Antibody variants against the ubiquitin-like modifier Hub1

The antibody Fv examined here covers a face of the ubiquitin-like modifier Hub1 formed by its N-terminal strands, one side of a helix and the neighbouring loops. All structures are computed, and each effect comes from comparing modelled interfaces rather than from measurement.

Target: MIEVLCNDRLGKKVRVKCMPDDTVGDFKKLVAAQTGTDPRRIVLKKWHSVFKDNITLADYEIHDGMSLEMYYS

Starting design: VH: QVQLVQSGAEVKKPGSSVKVSCKASGYNFNNQAINWVRQAPGQGLEYLGIITPILDKTNYNEKFKGRVTITADKSTSTAYMELSSLRSEDTAVYYCARNLIYYSPEEDGFDVWGQGTMVTVSS VL: DVVMTQSPLSLPVTLGQPASISCRSSQSLLNGFGYNRLYWFQQRPGQSPRRLIYQAGSRYSGVPDRFSGSGSGTDFTLKISRVEAEDVGVYYCMQDRKLPYTFGQGTKLEIK

Predicted complex (target, then binder):
């Protein structure tokens, strides 16, 4: 299990335990459960790249201790 | 009050299967993980695996590969662990334990345990 | 798998005296945020395990301050400054840095 931090534009931070083989879509469900938001409205980014729901965290090379940018659509 | 309540003790013959239930109350079952751990008489703790109900995903200790199945029923807030092809070495107390997916550090680390279920495998 | 090794496995102690339990891991337990993913549990006779220490050195709420944890990376210690009769039981270290989660063998603490 790895730990990933999500930062929104308002400075809120969400730390989530997840698996490298979770998809970005799976990860958004974990974040939404914690924040009480709709996972379909969450957009995750790193380094100018918007992450697609069907790709795994491992395939995007999202590692333990990484921070992602979180936006709402 | 957060609780995990397990099914009662079972006596099984070698080669059969056992399915232990773990009913959760006092929190949103879907949002947290359930782990399974066993303890043979007079022995230490051994990890079996984890289920994350919101993702419907499991991860198993490879030692038990092919013999352990962990499931969850969201409608009843109940996790299940089934162990097949039982051997005398599988005689143990089986525990379920919650871990938080999101966390404050002081709430992490198997915060709630079930009371345990004794499974005895004998001829 | 991460192998967790405890010593001693049996620890007879006189009431009011200190106790010390060692736990070593086969791999570093530091995560990407610099925290040790190391826990200590107490199992009293006939009971489910109960948590004592998280992040190697932090006590959970309701745990007496006579319990303290220390160490980092691969080498960890649980200390009880003054053993009380209620401290009888088995103590386990556990790691959740990597699946499968693994426990030490346990240290049985008994009053002499």
């Amino acid at each position: 299990m790895i730990e990933v931090l999500c930062n929104d534009r308002l400075g809120k931070k969400v730390r989530v335990k997840c698996m490298p083989d979770d998809t970005v879509g799976d990860f958004k469900k974990l974040v939404a459960a914690q924040t009480g938001t709709d996972p379909r409205r969450i957009v995750l980014k790193k380094w100018h790249s918007v992450f697609k729901d069907n790709i795994t965290l491992a395939d995007y090379e999202i590692h333990d201790g990484m921070s992602l940018e979180m936006y709402y659509s | 009050q957060v609780q995990l309540v397990q099914s009662g003790a079972e006596v099984k013959k070698p080669g059969s299967s056992v399915k232990v239930s773990c009913k959760a109350s006092g929190y949103n079952f879907n949002n947290q993980a359930i782990n399974w751990v066993r303890q043979a008489p007079g022995q230490g703790l051994e990890y079996l695996g984890i289920i994350t109900p919101i993702l419907d995903k499991t991860n198993y200790n490879e030692k038990f590969k092919g013999r352990v199945t962990i499931t969850a029923d969201k409608s009843t807030s109940t996790a299940y662990m089934e162990l097949s092809s039982l051997r005398s070495e599988d005689t143990a107390v089986y525990y379920c334990a919650r871990n938080l997916i999101y966390y404050s550090p002081e709430e992490d680390g198997f915060d709630v345990w079930g009371q345990g279920t004794m499974v005895t495998v004998s001829s | 798998d991460v192998v967790m090794t405890q010593s001693p496995l049996s620890l007879p102690v006189t009431l009011g005296q200190p106790a010390s339990i060692s736990c070593r891991s086969s791999q570093s337990l530091l995560n990407g945020f610099g925290y040790n993913r190391l826990y200590w549990f107490q199992q009293r006779p006939g009971q489910s395990p109960r948590r004592l220490i998280y992040q190697a050195g932090s006590r959970y709420s309701g745990v007496p301050d006579r319990f303290s944890g220390s160490g980092s990376g691969t080498d960890f210690t649980l200390k009880i400054s003054r053993v009380e009769a209620e401290d009888v039981g088995v103590y386990y270290c556990m790691q959740d840095r990597k699946l499968p989660y693994t426990f030490g063998q346990g240290t049985k603490l008994e009053i002499k």

Numbering runs sequentially along each chain and follows no antibody convention. Initially, the heavy chain covers the target's helix and the strand carrying R15 and K17, while the light chain lies over target E3, M19 and D64. Each trial edits the working design, meaning the best so far.

Q: Is the variant with D to S at heavy position 111 predicted to be a stronger binder?

A: Yes, much stronger, and the edit is kept. Neither side chain at this CDR-H3 position stays in contact with Hub1, so the effect is probably indirect. Heavy K57 gains a salt bridge to target D21, and the backbones of heavy Y103 and light R97 hydrogen-bond to those of target R15 and M1, respectively. Heavy N31 eases away from target A33.

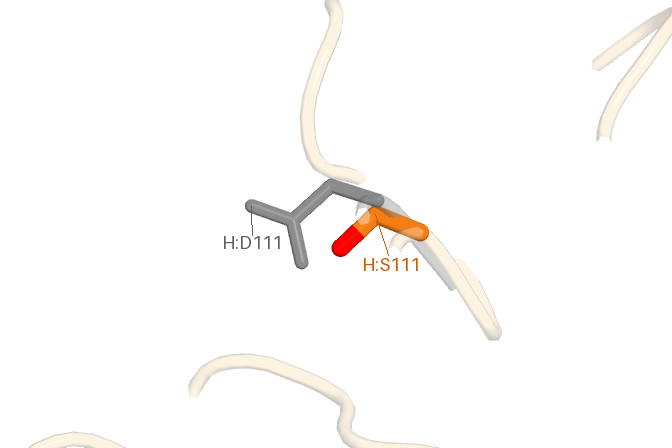
D to S at heavy position 111, old side chain gray and new orange, with no target residue (blue in other close-ups) near enough to draw. Only one of the repeated predictions is pictured each time, with dashes for its possible hydrogen bonds; the description keeps to bonds found in a majority of the models.

Q: Which direction does predicted binding move with T to Y at heavy position 52 and D to G at heavy position 108?

A: Sharply downward. Heavy 52, in CDR-H2, trades a glancing contact with target L30 for one with M1. Glycine removes the salt bridge between heavy D108 and target K17, a plausible cost, although the paired edits cannot be separated.

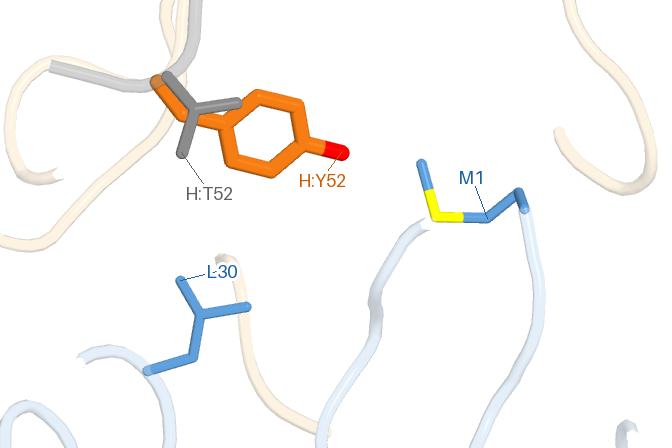
T to Y at heavy position 52, with target M1 and L30.

Q: Can R to Y at light position 37 be regarded as beneficial for modelled binding?

A: No, it is detrimental. This CDR-L1 arginine pairs with target E3, despite lying near the positive target K17. Tyrosine rests against target M1 and D64 and hydrogen-bonds to D64 and the E3 backbone, while light N31 loses its bond to E3. A positive charge may suit these acidic neighbours better than a ring.

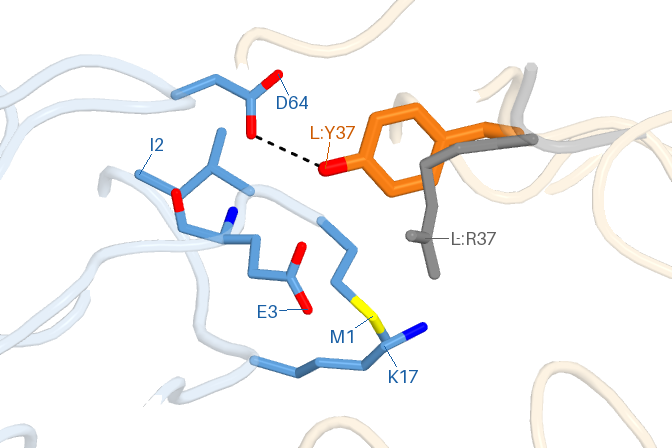
R to Y at light position 37, with target M1, E3, K17 and D64.

Q: Is F to Y at light position 33 predicted to be a gain-of-affinity edit?

A: No, predicted affinity is about unchanged, and phenylalanine stays. Both rings lie against target E3, R15 and G65. Tyrosine exchanges packing against target L5 for a hydrogen bond to its backbone, apparently an even trade.

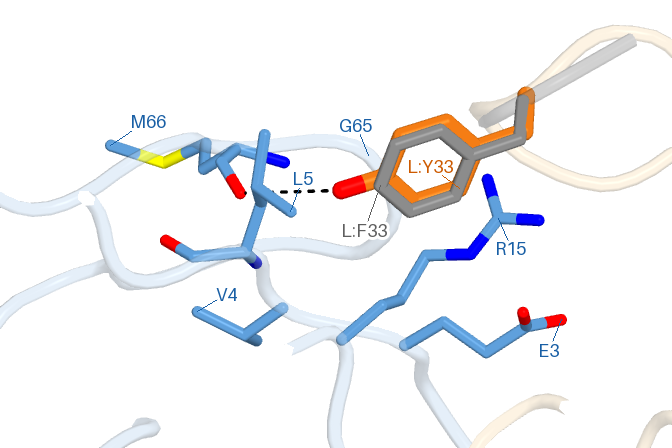
F to Y at light position 33, with target E3, L5, R15 and G65.

Q: With Y to W at heavy position 102 and G to R at heavy position 109, is binding expected to be better or worse than in the working design?

A: Far worse. Tryptophan extends the contact with target Q34 to A33, and arginine meets target M1 where glycine only grazed K17. However, heavy I101 and Y103 lose their backbone hydrogen bonds to target K17 and R15. The added bulk may pull CDR-H3 off that strand.

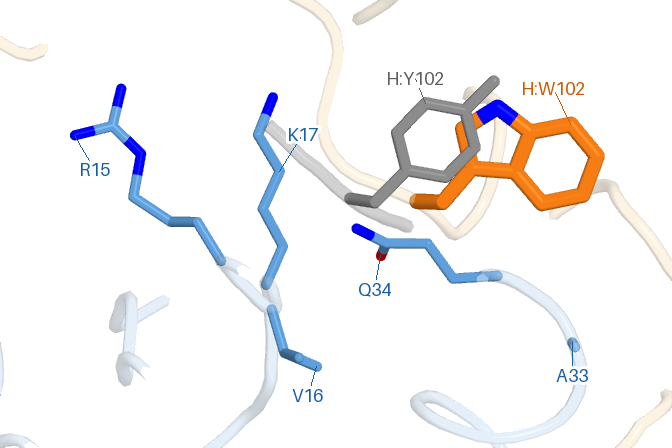
Y to W at heavy position 102, with target R15, K17, A33 and Q34.

Q: Do I to M at heavy position 50 and F to H at light position 33 make a stronger predicted binder?

A: No, a weaker one. Heavy 50 loses its faint contact with target M19. Histidine hydrogen-bonds to the target E3 backbone but no longer rests on L5, and heavy K57 loses its bonds to target D21. A smaller, more polar ring may fit less well, though either edit could be responsible.

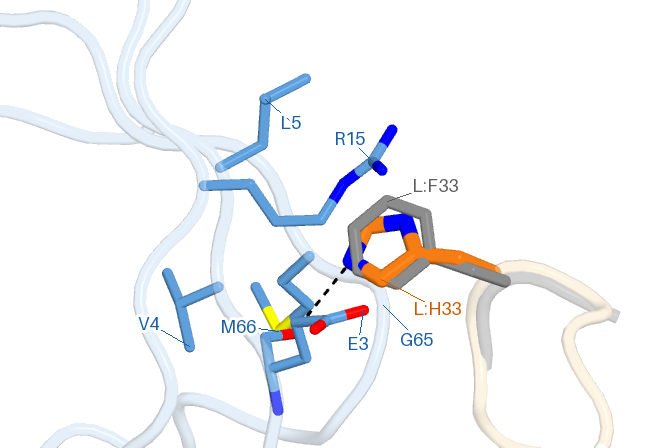
F to H at light position 33, with target E3, L5, R15 and G65.

Q: Which way does computed binding move with Y to F at heavy position 103?

A: Downward. Both residues lie against target R15 and hydrogen-bond to its backbone. The hydroxyl seems to matter, but these contacts do not show why.

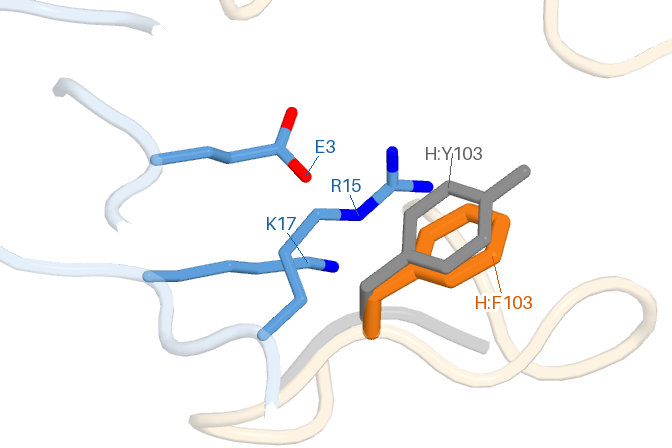
Y to F at heavy position 103, with target E3, R15 and K17.

Q: Is F to S at light position 33 beneficial for predicted engagement of Hub1?

A: No, it is strongly detrimental. Phenylalanine covers target E3, L5, R15 and G65, whereas serine scarcely reaches this patch. Losing the broad ring probably leaves that surface poorly buried.

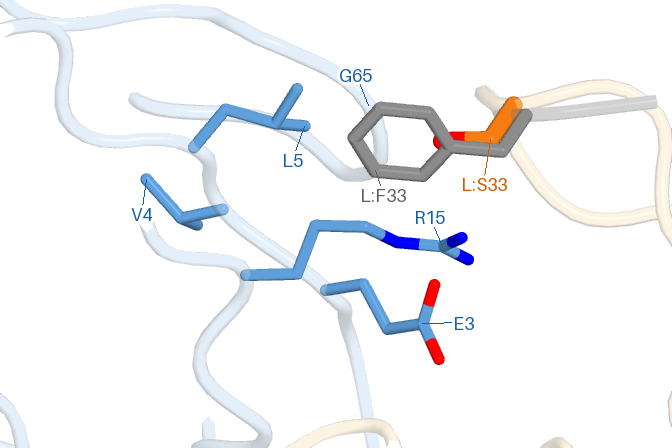
F to S at light position 33, with target E3, L5, R15 and G65.

Q: Do G to I at heavy position 109 and Y to G at light position 101 raise predicted affinity?

A: No, it stays about level, and neither edit is kept. Heavy 109 only brushes target K17 before and after, while light 101 gives up marginal contacts with target M1 and M19. Both positions seem peripheral, although opposing effects could cancel.

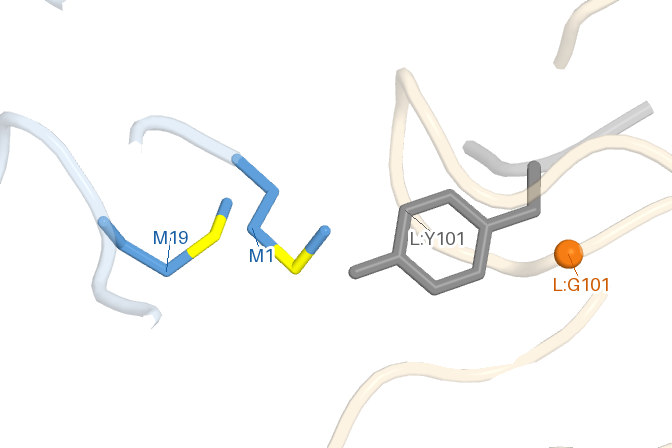
Y to G at light position 101, with target M1 and M19.

Q: Would T to F at heavy position 52 give better or worse modelled binding than the working design?

A: Worse. Threonine grazes target L30, while phenylalanine presses against M1. The salt bridge from heavy K57 to target D21 disappears, as does the backbone bond from light R97 to target M1. The earlier variant with tyrosine here shares those losses, suggesting that a ring is too bulky.

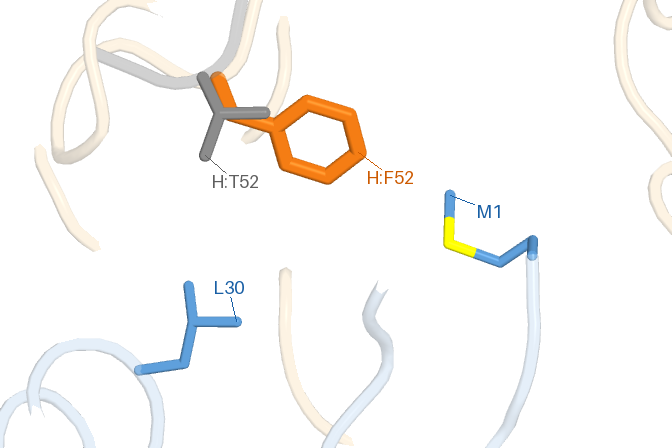
T to F at heavy position 52, with target M1 and L30.

Q: Is the variant with N to I at heavy position 31 and G to S at light position 32 a stronger predicted binder?

A: No, it is weaker. Isoleucine firms up a slight contact with target A33, and serine keeps glycine's backbone bond to target D64 while adding hydrogen bonds and packing there. Heavy K57 loses a bond to the target D21 backbone, but the contacts do not clearly explain the decline.

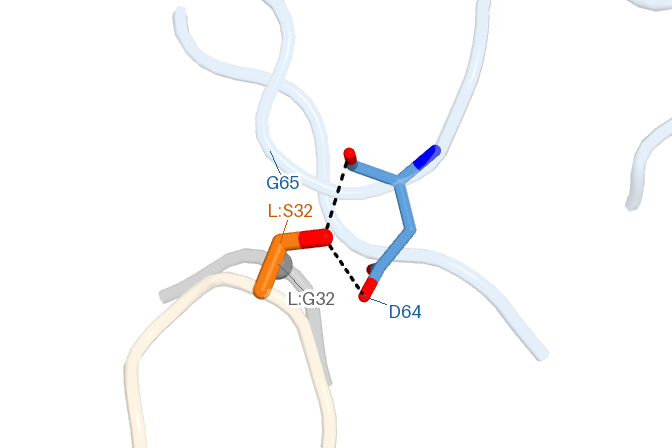
G to S at light position 32, with target D64 and G65.

Q: Which direction does predicted binding move with N to L at heavy position 31 and N to S at light position 31?

A: Upward, and both edits join the working design. In CDR-H1, leucine settles against target A33, which asparagine hardly reached. Light 31 gives up its hydrogen bond to target E3 and just brushes D64. Better nonpolar contact with the helix may outweigh that loss, but neither edit is tested alone.

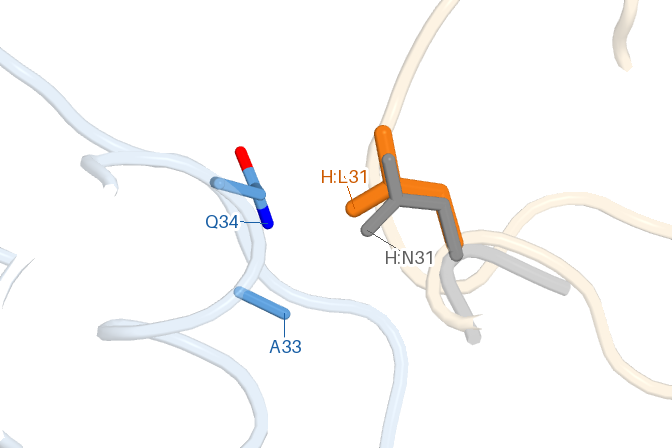
N to L at heavy position 31, with target A33 and Q34.

Q: Can T to I at heavy position 52 and N to E at heavy position 99 be regarded as beneficial for modelled binding?

A: Yes, and both are carried forward. Heavy 52 exchanges its slight touch on target L30 for packing against M1 and M19, whose nonpolar side chains suit isoleucine. Heavy 99, formerly just grazing target M1, now lies against it and forms a salt bridge with target K17. Either edit could drive the gain, which comes even though light R37 loses its salt bridge to target E3.

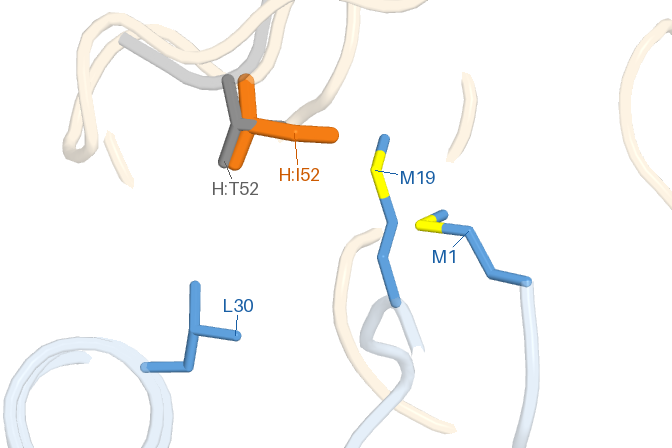
T to I at heavy position 52, with target M1, M19 and L30.

Q: Is Y to R at light position 101 expected to be a gain-of-affinity edit?

A: No, it reduces predicted affinity. Both residues only skim target M1, so the cause may be indirect. Light R37 regains its salt bridge to target E3, but heavy I52 loses its packing and light R37 its hydrogen bond at target M1.

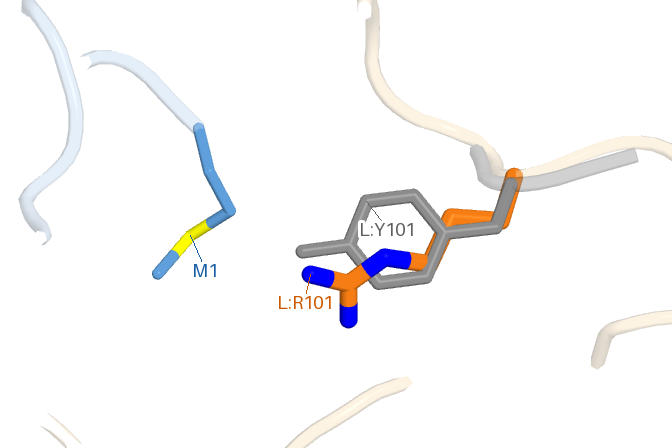
Y to R at light position 101, with target M1.

Q: Would N to I at heavy position 59 and R to F at light position 37 make predicted binding better or worse?

A: Much worse. Heavy 59 contacts target M19 either way. Phenylalanine leans on target D64 but forfeits arginine's hydrogen bond to the target M1 backbone. Removing a positive charge near acidic residues may again be costly, though the heavy edit could contribute.

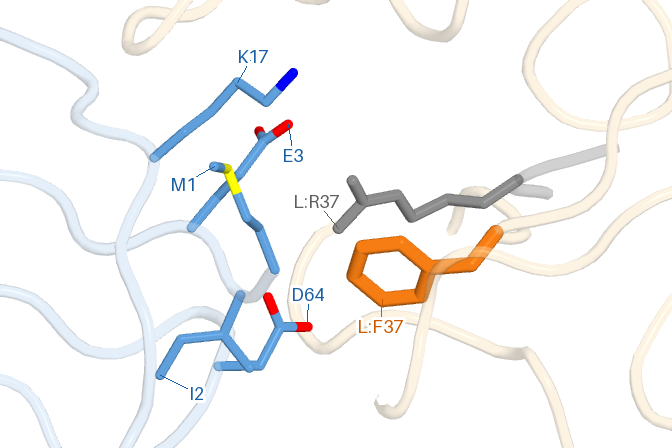
R to F at light position 37, with target M1, E3, K17 and D64.

Q: Does R to N at light position 97 make a stronger predicted binder?

A: No, it is expected to bind about as well, so arginine stays. This CDR-L3 position loses its salt bridge to target D64 and merely grazes M1. Light R37 forms salt bridges with target D64 and E3, which may compensate.

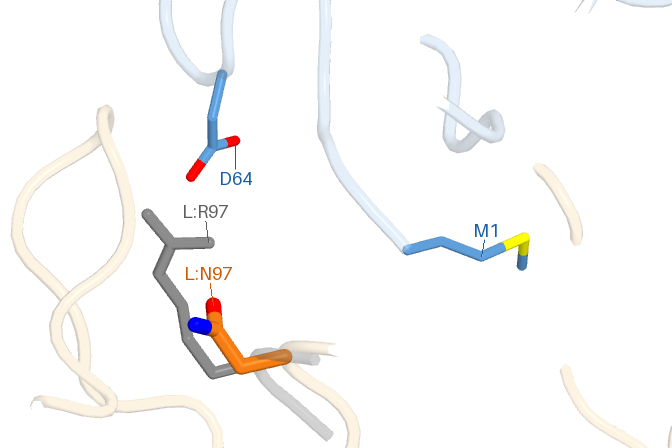
R to N at light position 97, with target M1 and D64.

The best design overall carries heavy L31, I52, E99 and S111 together with light S31. Its interface is modelled with confidence, and it is predicted to bind far better than the start.

Final design: VH: QVQLVQSGAEVKKPGSSVKVSCKASGYNFNLQAINWVRQAPGQGLEYLGIIIPILDKTNYNEKFKGRVTITADKSTSTAYMELSSLRSEDTAVYYCARELIYYSPEEDGFSVWGQGTMVTVSS VL: DVVMTQSPLSLPVTLGQPASISCRSSQSLLSGFGYNRLYWFQQRPGQSPRRLIYQAGSRYSGVPDRFSGSGSGTDFTLKISRVEAEDVGVYYCMQDRKLPYTFGQGTKLEIK

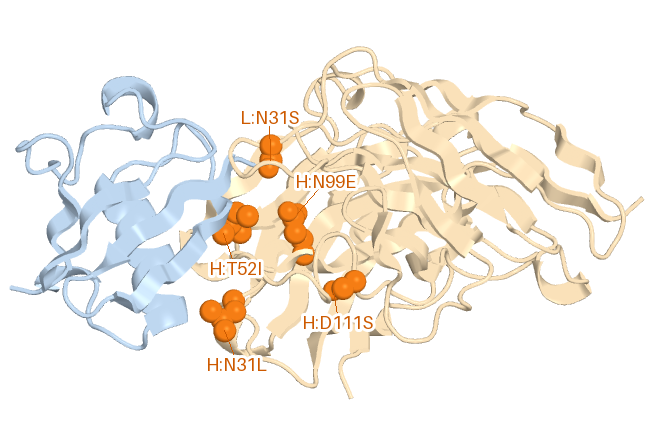
The final complex, with the target pale blue, the binder pale orange and side chains that differ from the start as orange spheres.

The predictions favor a binder whose CDR-H3 backbone pairs with target R15 and K17 through heavy Y103 and I101, with serine rather than aspartate at heavy 111. They favor complementary charges: heavy E99 and D108 at target K17, heavy K57 at target D21 and D22, and light R37 near target E3 and D64. Light 33 is best served by phenylalanine or tyrosine. Leucine at heavy 31 against the helix and isoleucine at heavy 52 against target M1 and M19 also appear suitable, though their support, like that for heavy E99, comes from paired edits.

The predictions disfavor aromatic rings at heavy 52 or light 37, a small side chain at light 33, arginine at light 101, removal of the heavy Y103 hydroxyl, and bulky CDR-H3 combinations that break the backbone pairing with Hub1.